# Shaping a minibinder against CheW

The target is CheW from Bacillota, an adaptor protein that couples chemoreceptors to the kinase CheA in bacterial chemotaxis.

Target sequence, possibly a single domain: MQIIVFTLDDQYYSLDSSRVEEISRQIPSTMVPNAPAGVEGLINLRGNVVPLMNLAKLLHRKEDQCYNNIVIVQKEDEKIGILVHEVKEVLKIDESQIEEVSAKAGTGIVGIIQLGDKLVNHIDLDRIL

The site combines strands bearing Leu42, Val49, Met53, Glu78 and Ile80 with loop residues, including Thr30 to Pro36 and Leu129. The binder has 63 residues and faces this surface with its second and third helices.

Starting binder: HNIKEGIEYSRRLAYYSPFLFRLILEQTLALKDKYSPEELIEIFFRLVKATAIDIEDNFINNQ

Computed backbone of the complex, before any changes:
């Protein structure tokens, strides 16, 4: 399988790259003062409203102070942007490299991947979106 | 009666972003231990209306 590795608060995370439509630098967003918790803003992406989600809040993890990339994913018929600190790499792994963990209710981290000296928290977006 | 208005804005928001509509519903239901059912309905409709208007003002009504 192919994964996208990125950072939040100096921690490594990954997503299945098949879930990702595009990765972009931060796009100017409209602040939405009445948006639900976890929504940092909205963007207009080619005529569609795209919510920008704070992934750290969705994972109940420490927030980062700087978000440099937006990872655009598809949820059903809707595009959703995931704010991350920085996308590091895209690489192919064997699914057996994912050490499965018992996810607690409300958590989205389903596995740990050892990449050299880095421990990467593998996320299942369907558990958090 | 704000119920008819709340239903109308609910339809609008669900059309604009099914994800945002579901998120507001889930976050409102998480408050069930703090508020009465009547208060939860009012909170829900207020958030739905405000979000729908924000989208309309910034994305739909702009040319």

All structures and binding outcomes here are computed, and none has been measured. Each candidate is built on the best design so far and compared with it. Swaps always refer to the binder, and target residues are marked as such.

## Helix 2 and the loop before it

The first candidate combines p.Pro18Ala, p.Phe19Leu, p.Ile24Val and p.Asn58Glu. Pro18 grazes target Glu78, Phe19 rests on target Pro51, Met53, Ile80 and Leu129, Ile24 meets target Pro36, and Asn58 meets target Thr30. With these swaps, predicted binding comes out weaker than for the starting design. No reliable pose emerges. Smaller side chains at 19 and 24 may leave hydrophobic surface uncovered, though no single swap can be blamed.

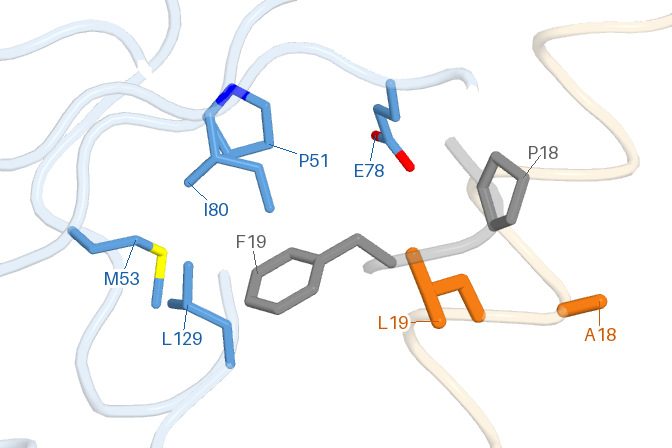
Swaps p.Phe19Leu and p.Pro18Ala, overlaid on the earlier pose near target Met53, Glu78 and Ile80, with old side chains gray, new ones orange and target residues blue. Dashes in these pictures mark polar contacts in a single prediction; the discussion ignores those that don't recur across predictions.

Next come p.Phe19His, p.Leu20Thr, p.Arg22Asn and p.Gln27Ile. Beside Phe19, Leu20 covers target Pro36 and Pro51, while Arg22 and Gln27 hydrogen-bond to the target backbone at Leu129 and Ala37, respectively. Here is the prediction: binding is down. The binder finds no dependable placement, perhaps because hydrophobic contacts turn polar just as hydrogen-bonding groups are shortened or removed.

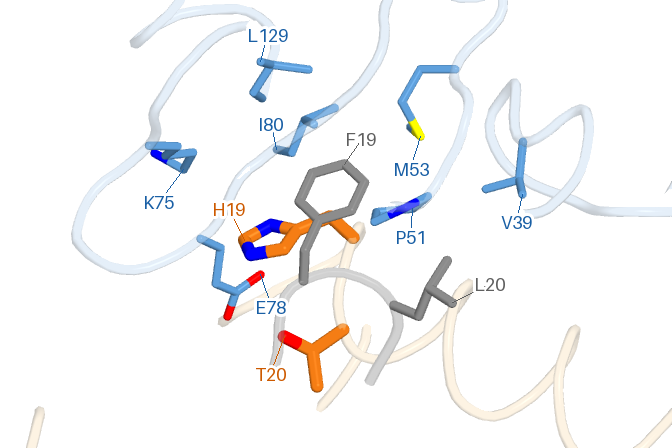
Swaps p.Phe19His and p.Leu20Thr near target Pro51, Met53 and Ile80.

On its own, p.Arg22Leu replaces an arginine that bonds to the backbone of target Leu129 but lies near the like-charged target Lys75. Modelled binding trails that of the starting design, and the pose is uncertain. Any relief from repulsion seems outweighed by the loss of a long, polar side chain.

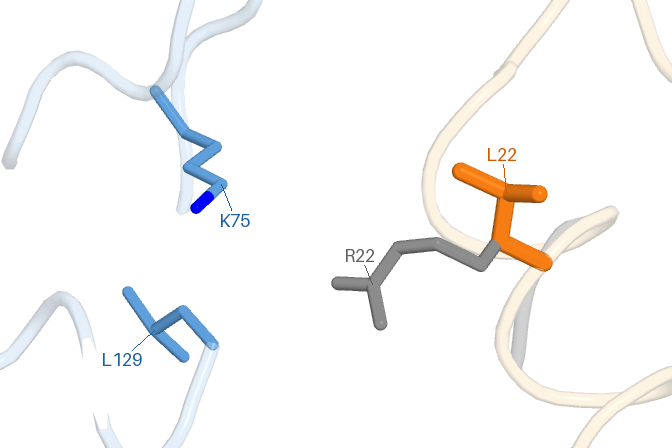
Swap p.Arg22Leu, overlaid on the earlier pose beside target Lys75 and Leu129.

Ser17, in the loop before helix 2, hydrogen-bonds to target Glu78. If we introduce p.Ser17His, what we expect is looser binding. No clear arrangement is found, and the imidazole ring may be too bulky for this spot.

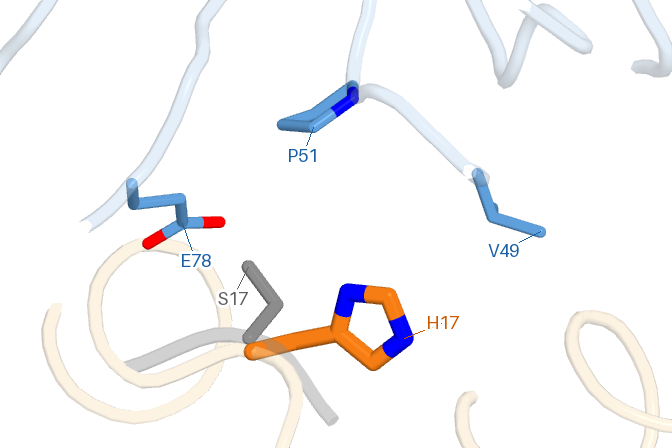
Swap p.Ser17His near target Val49, Pro51 and Glu78.

Another candidate joins p.Ser17Asp, p.Gln27Glu and p.Phe59Tyr. Besides the hydrogen bonds of Ser17 and Gln27, this alters helix 3, where Phe59 lies against target Thr30, Leu42, Ile43, Asn44 and Val49. The set leaves a weaker predicted binder with no settled pose. Asp17 could repel target Glu78, Glu27 cannot ordinarily donate a side-chain hydrogen bond, and Tyr59 may bury a hydroxyl.

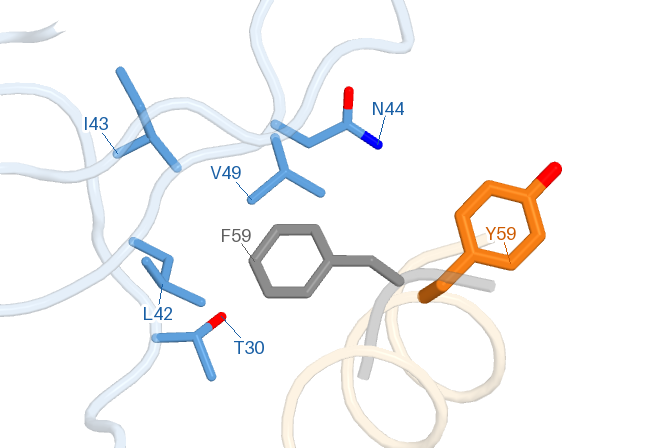
Swap p.Phe59Tyr, overlaid on the earlier pose among target Thr30, Leu42, Ile43, Asn44 and Val49.

## Around the target's Pro36 loop

Gln27 touches target Pro36 and Ala37 and bonds to the latter's backbone. We evaluate p.Gln27Arg. This candidate is predicted to bind more strongly than the starting design and becomes the best design so far. Arg27 keeps the hydrogen bond and the proline contact. In helix 3, Thr51 now meets target Ala35, and Asn58 bonds to the backbone of target Met31. A longer donor may let the binder sit more comfortably along this loop.

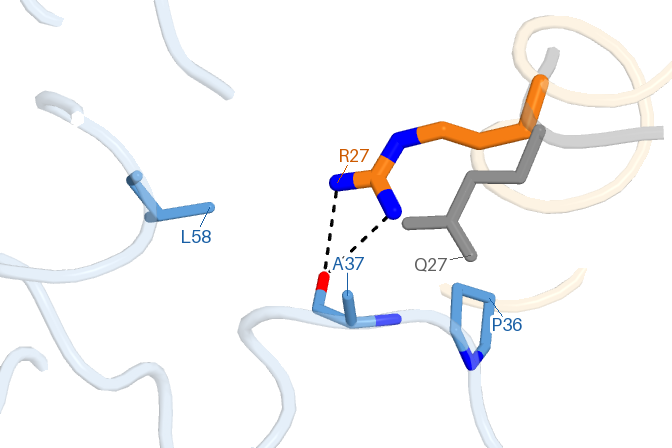
Swap p.Gln27Arg beside target Pro36 and Ala37.

The swaps p.Leu20Gln, p.Arg27Phe and p.Ala50Ile replace that arginine, a leucine now resting on target Val39 and Pro51, and an alanine against target Asn34. With them, computed binding comes out far weaker than for the best design so far. No trustworthy pose remains. Plausibly, Gln20 is too polar for its neighbours, Phe27 cannot bond to the loop, or Ile50 crowds it.

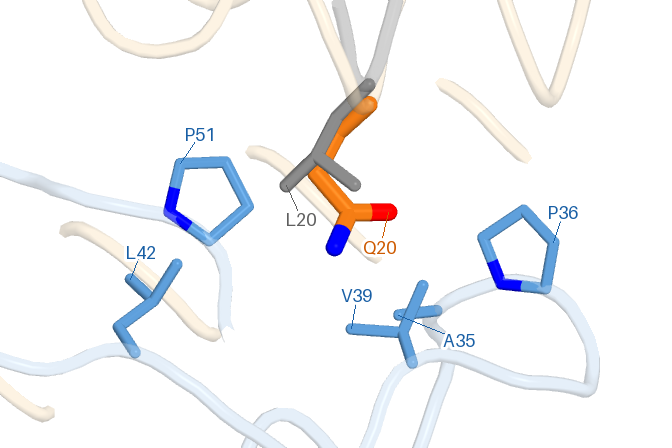
Swap p.Leu20Gln, overlaid on the earlier pose near target Pro36, Val39, Leu42 and Pro51.

## The periphery and the edges of the contact

Ala14, in helix 1, has no lasting contact with the target. The prediction for p.Ala14Tyr is that binding is up, and the swap is kept. Tyr14 also stays clear of CheW, so the contacts do not explain the gain.

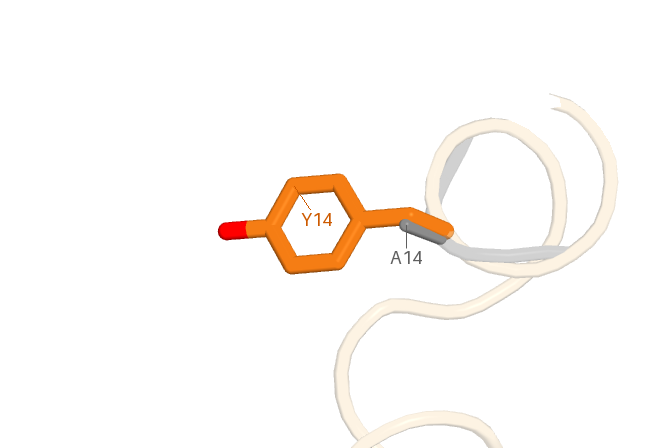
Swap p.Ala14Tyr, with no target residue close enough to draw.

The swaps p.Arg11Lys, p.Lys34Glu and p.Asn62Pro change helix 1, helix 2 and the tail, all at positions without steady target contact. Modelled binding surpasses that of the best design so far, and all three carry forward. The new residues make no steady contact either. An effect on the binder's own shape or charge is possible but unproven.

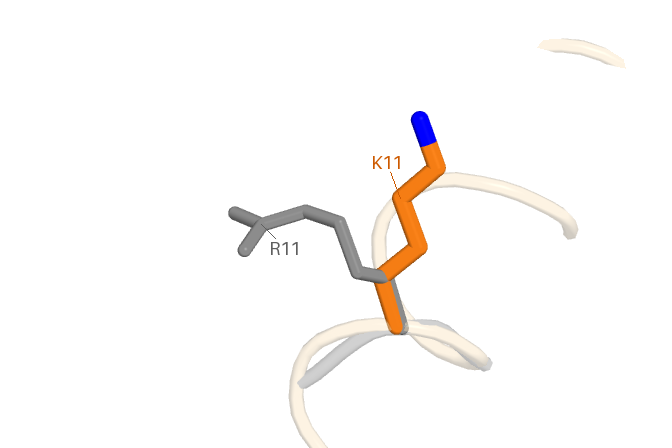
Swap p.Arg11Lys, with no target residue within drawing range.

In helix 3, Pro37 stays off the target, Leu47 brushes target Asn34, and Asn58 bonds to the backbone of target Met31. If we introduce p.Pro37Asp, p.Leu47Asp and p.Asn58Lys, we expect much looser binding. Neither aspartate finds a partner, and Lys58 lies against target Thr30 without the hydrogen bond. Arg27 loses its bond to target Ala37, while Thr51 and Asp54 come away from target Ala35 and Pro33, respectively. The hold on the whole loop appears to slacken.

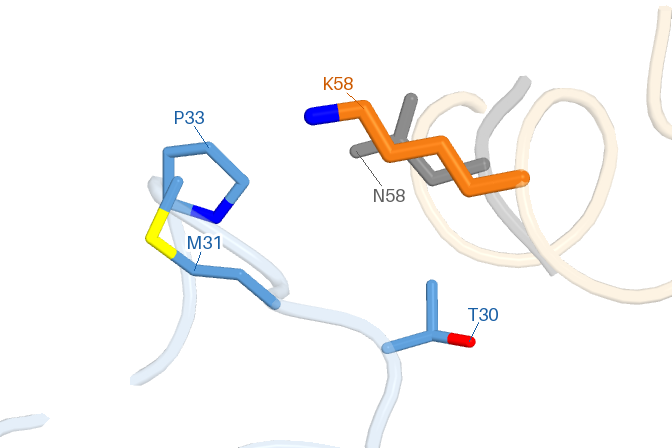
Swap p.Asn58Lys near target Thr30, Met31 and Pro33.

Among the positions changed by p.Ile24Leu, p.Thr28Val, p.Asp57Glu and p.Pro62Lys, only Ile24 steadily touches the target, at Pro36. The set leaves a far weaker predicted binder. Leu24 still meets the proline, and the other new residues stay clear. Gln63 gains a hydrogen bond to target Asn44, and Thr51 loses target Ala35. These small changes do not account for so large a drop.

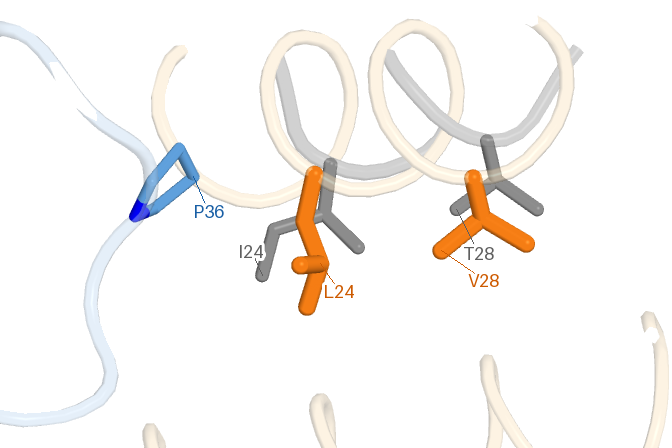
Swaps p.Ile24Leu and p.Thr28Val, with target Pro36.

## Positions 17 and 54

We evaluate p.Ser17Glu, p.Leu20Ile, p.Leu23Gly and p.Asp54Gln. Ser17 bonds to target Glu78, Leu20 covers target Val39 and Pro51, and Leu23 covers target Pro36. Asp54 lies along target Val32 to Asn34 and hydrogen-bonds to that asparagine. This candidate is predicted to bind much more weakly than the best design so far, and its placement is unresolved. Glycine removes packing and can destabilize a helix, while Glu17 may repel target Glu78.

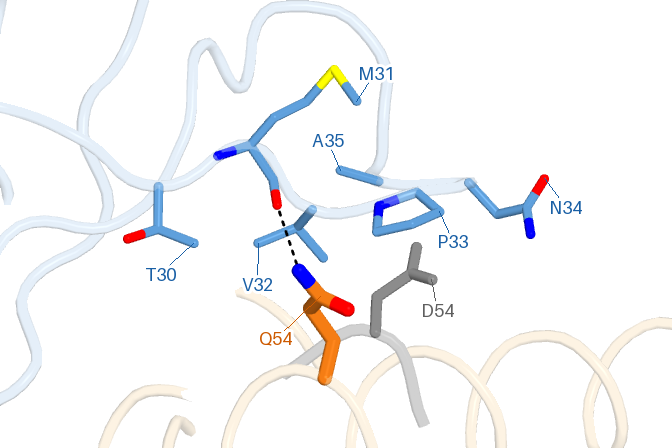
Swap p.Asp54Gln beside target Val32, Pro33 and Asn34.

The single swap p.Ser17Ala removes the hydroxyl that bonds to target Glu78. With it, predicted binding comes out far weaker than for the best design so far. Ala17 hardly reaches the glutamate, although Pro18 moves against it. In this version of the binder, the hydrogen bond seems to matter.

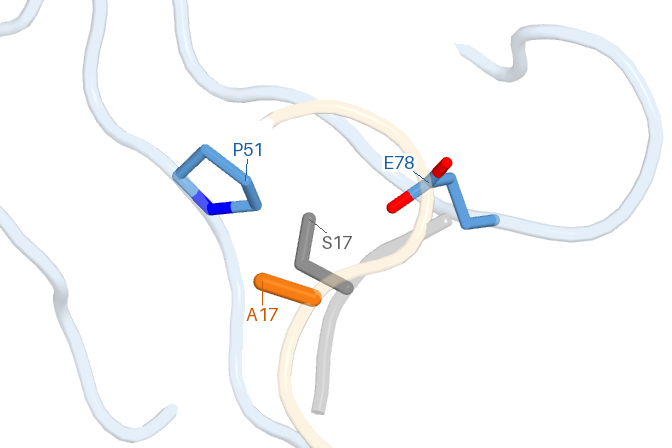
Swap p.Ser17Ala near target Pro51 and Glu78.

The next candidate combines p.Ser17Ala, p.Leu47Asp, p.Asp54Leu and p.Asn58Lys. The old residues bond to target Glu78 (Ser17), brush target Asn34 (Leu47), lie along the loop and bond to target Asn34 (Asp54), and bond to target Met31 (Asn58). Here is the prediction: binding is sharply up, and this becomes the best design so far.

Leu54 rests on target Thr30 and Val32, and Asp47 takes over hydrogen bonding to target Asn34. Ala17 and Lys58 only skim the surface. Helix 2 also shifts: Phe19 and Leu20 leave target Pro51, Leu20 replaces Arg27 on target Pro36, Leu23 reaches target Met53, and Pro18 meets target Glu78. Three of these swaps appeared in candidates with much weaker predictions, so context matters. Leu54 and Asp47 may divide the old aspartate's work between packing and hydrogen bonding, but no candidate isolates either.

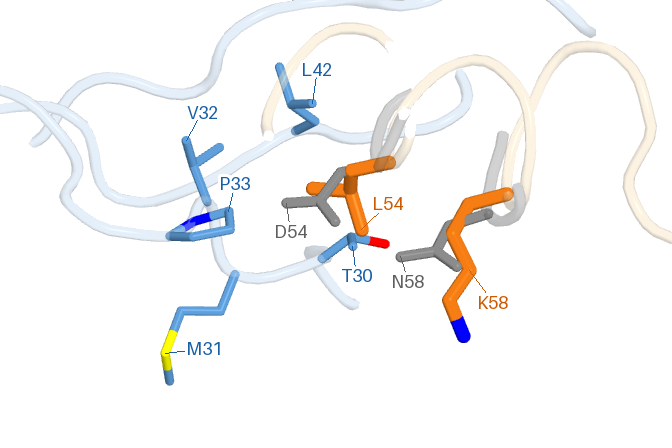
Swaps p.Asp54Leu and p.Asn58Lys near target Thr30, Val32 and Leu42, with the old binder overlaid on the new pose.

## The rim of the interface

The swap p.Tyr15Arg changes a helix 1 residue with no lasting target contact. Computed binding resembles that of the best design so far, which stays in place. Arg15 finds no partner either, consistent with a position outside the interface.

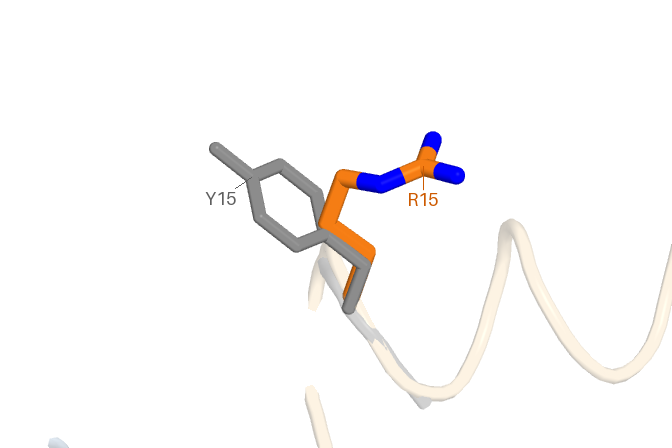
Swap p.Tyr15Arg, with no target residue near enough to show.

Arg22 sits near target Lys75, Arg46 grazes target Asn34, and Asp47 bonds to that asparagine. If we introduce p.Arg22Lys, p.Arg46Lys and p.Asp47Gln, we expect roughly steady binding, so the swaps are not kept. Lys22 preserves the like-charge pairing, and Lys46 withdraws. Gln47 retains the bond to target Asn34 and adds another to the backbone of target Pro33, while Arg27 gains contacts along target Asn34 to Pro36. The similar chemistry is apparently tolerated, but the extra contacts bring no net predicted gain.

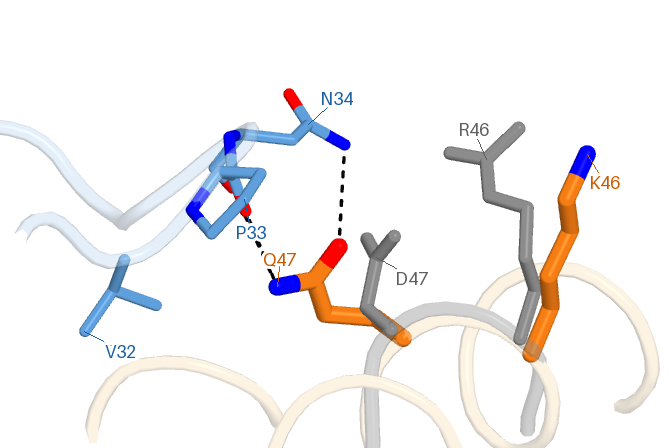
Swaps p.Asp47Gln and p.Arg46Lys beside target Val32, Pro33 and Asn34.

## The patch around the target's Leu42 and Val49

Leu54 covers target Thr30 and Val32, Ile55 covers target Leu42 and Val49, Lys58 skims target Thr30, and Phe59 spans the patch. Together, p.Leu54Trp, p.Ile55Trp, p.Lys58His and p.Phe59Leu leave a much weaker predicted binder. No credible pose is found. Adjacent tryptophans may overfill the space, and leucine may cover less of it than the ring does.

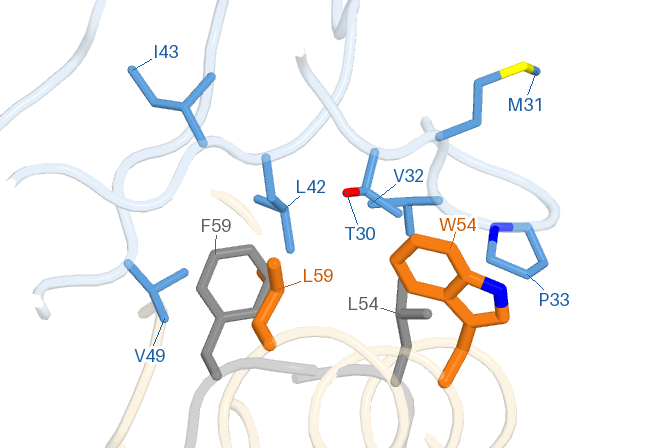
Swaps p.Phe59Leu and p.Leu54Trp near target Thr30, Val32, Leu42 and Val49.

We evaluate p.Phe59Asn alone, removing the ring from target Thr30, Leu42, Ile43, Asn44 and Val49. This candidate is predicted to bind far more weakly than the best design so far. Asn59 only brushes target Gly47 and Val49. Leu54 reaches target Leu42, Leu20 moves from target Pro36 to Pro51, and Arg22 bonds to the backbone of target Leu129. These adjustments seem unable to replace a broad nonpolar contact.

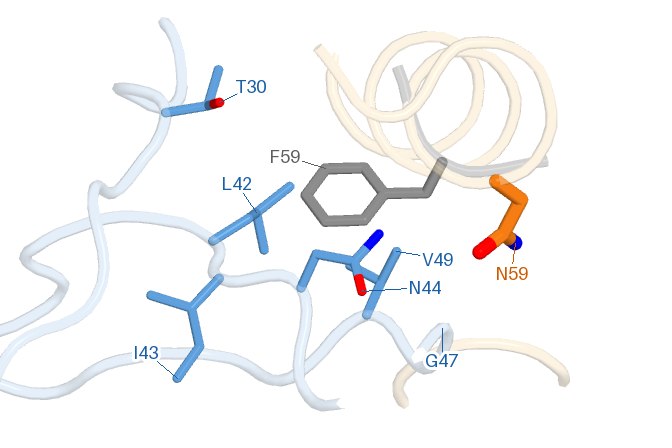
Swap p.Phe59Asn among target Leu42, Ile43, Asn44, Gly47 and Val49.

## What CheW wants from a binder

The best design overall carries p.Arg11Lys, p.Ala14Tyr, p.Ser17Ala, p.Gln27Arg, p.Lys34Glu, p.Leu47Asp, p.Asp54Leu, p.Asn58Lys and p.Asn62Pro. Its modelled interface is well defined, and its predicted binding is far stronger than the starting design's.

Final binder: HNIKEGIEYSKRLYYYAPFLFRLILERTLALKDEYSPEELIEIFFRDVKATAILIEDKFINPQ

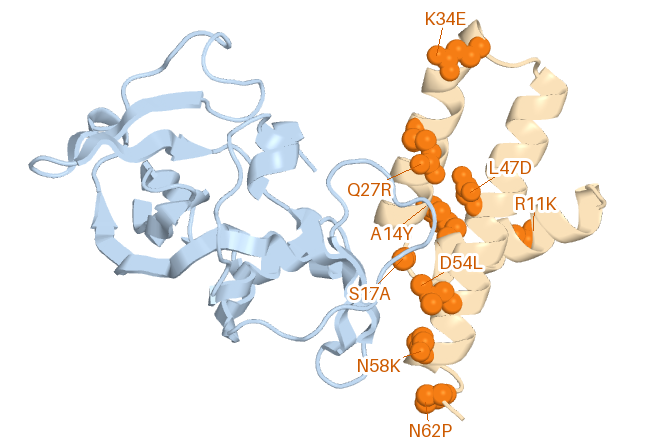
The final complex, with the target pale blue, the binder pale orange and side chains that differ from the start as orange spheres.

The predictions favor hydrophobic faces on helices 2 and 3. On helix 2, Phe19 covers target Met53, Ile80 and Leu129 while its backbone bonds to target Glu78, and Leu20, Leu23 and Ile24 gather around target Pro36. On helix 3, Leu54 covers target Thr30 and Val32, while Ile55 and Phe59 cover target Leu42 and Val49. The case for phenylalanine at 59 is the clearest, since the other residues here are only ever changed in groups.

At the edges, the predictions favor hydrogen bonds to the target's Asn34 loop, from arginine at 27 and aspartate or glutamine at 47. They also favor a long, basic residue at 22, despite target Lys75 nearby. Position 17 seems to need a small side chain, with alanine favored only alongside the helix 3 swaps.

The modelled results argue against shrinking the hydrophobic residues or making them polar, crowding 54 and 55 with tryptophans, and placing bulky or acidic residues at 17 beside target Glu78. They also favor judging swaps in combination, since one that lowers predicted binding alone can belong to the best design.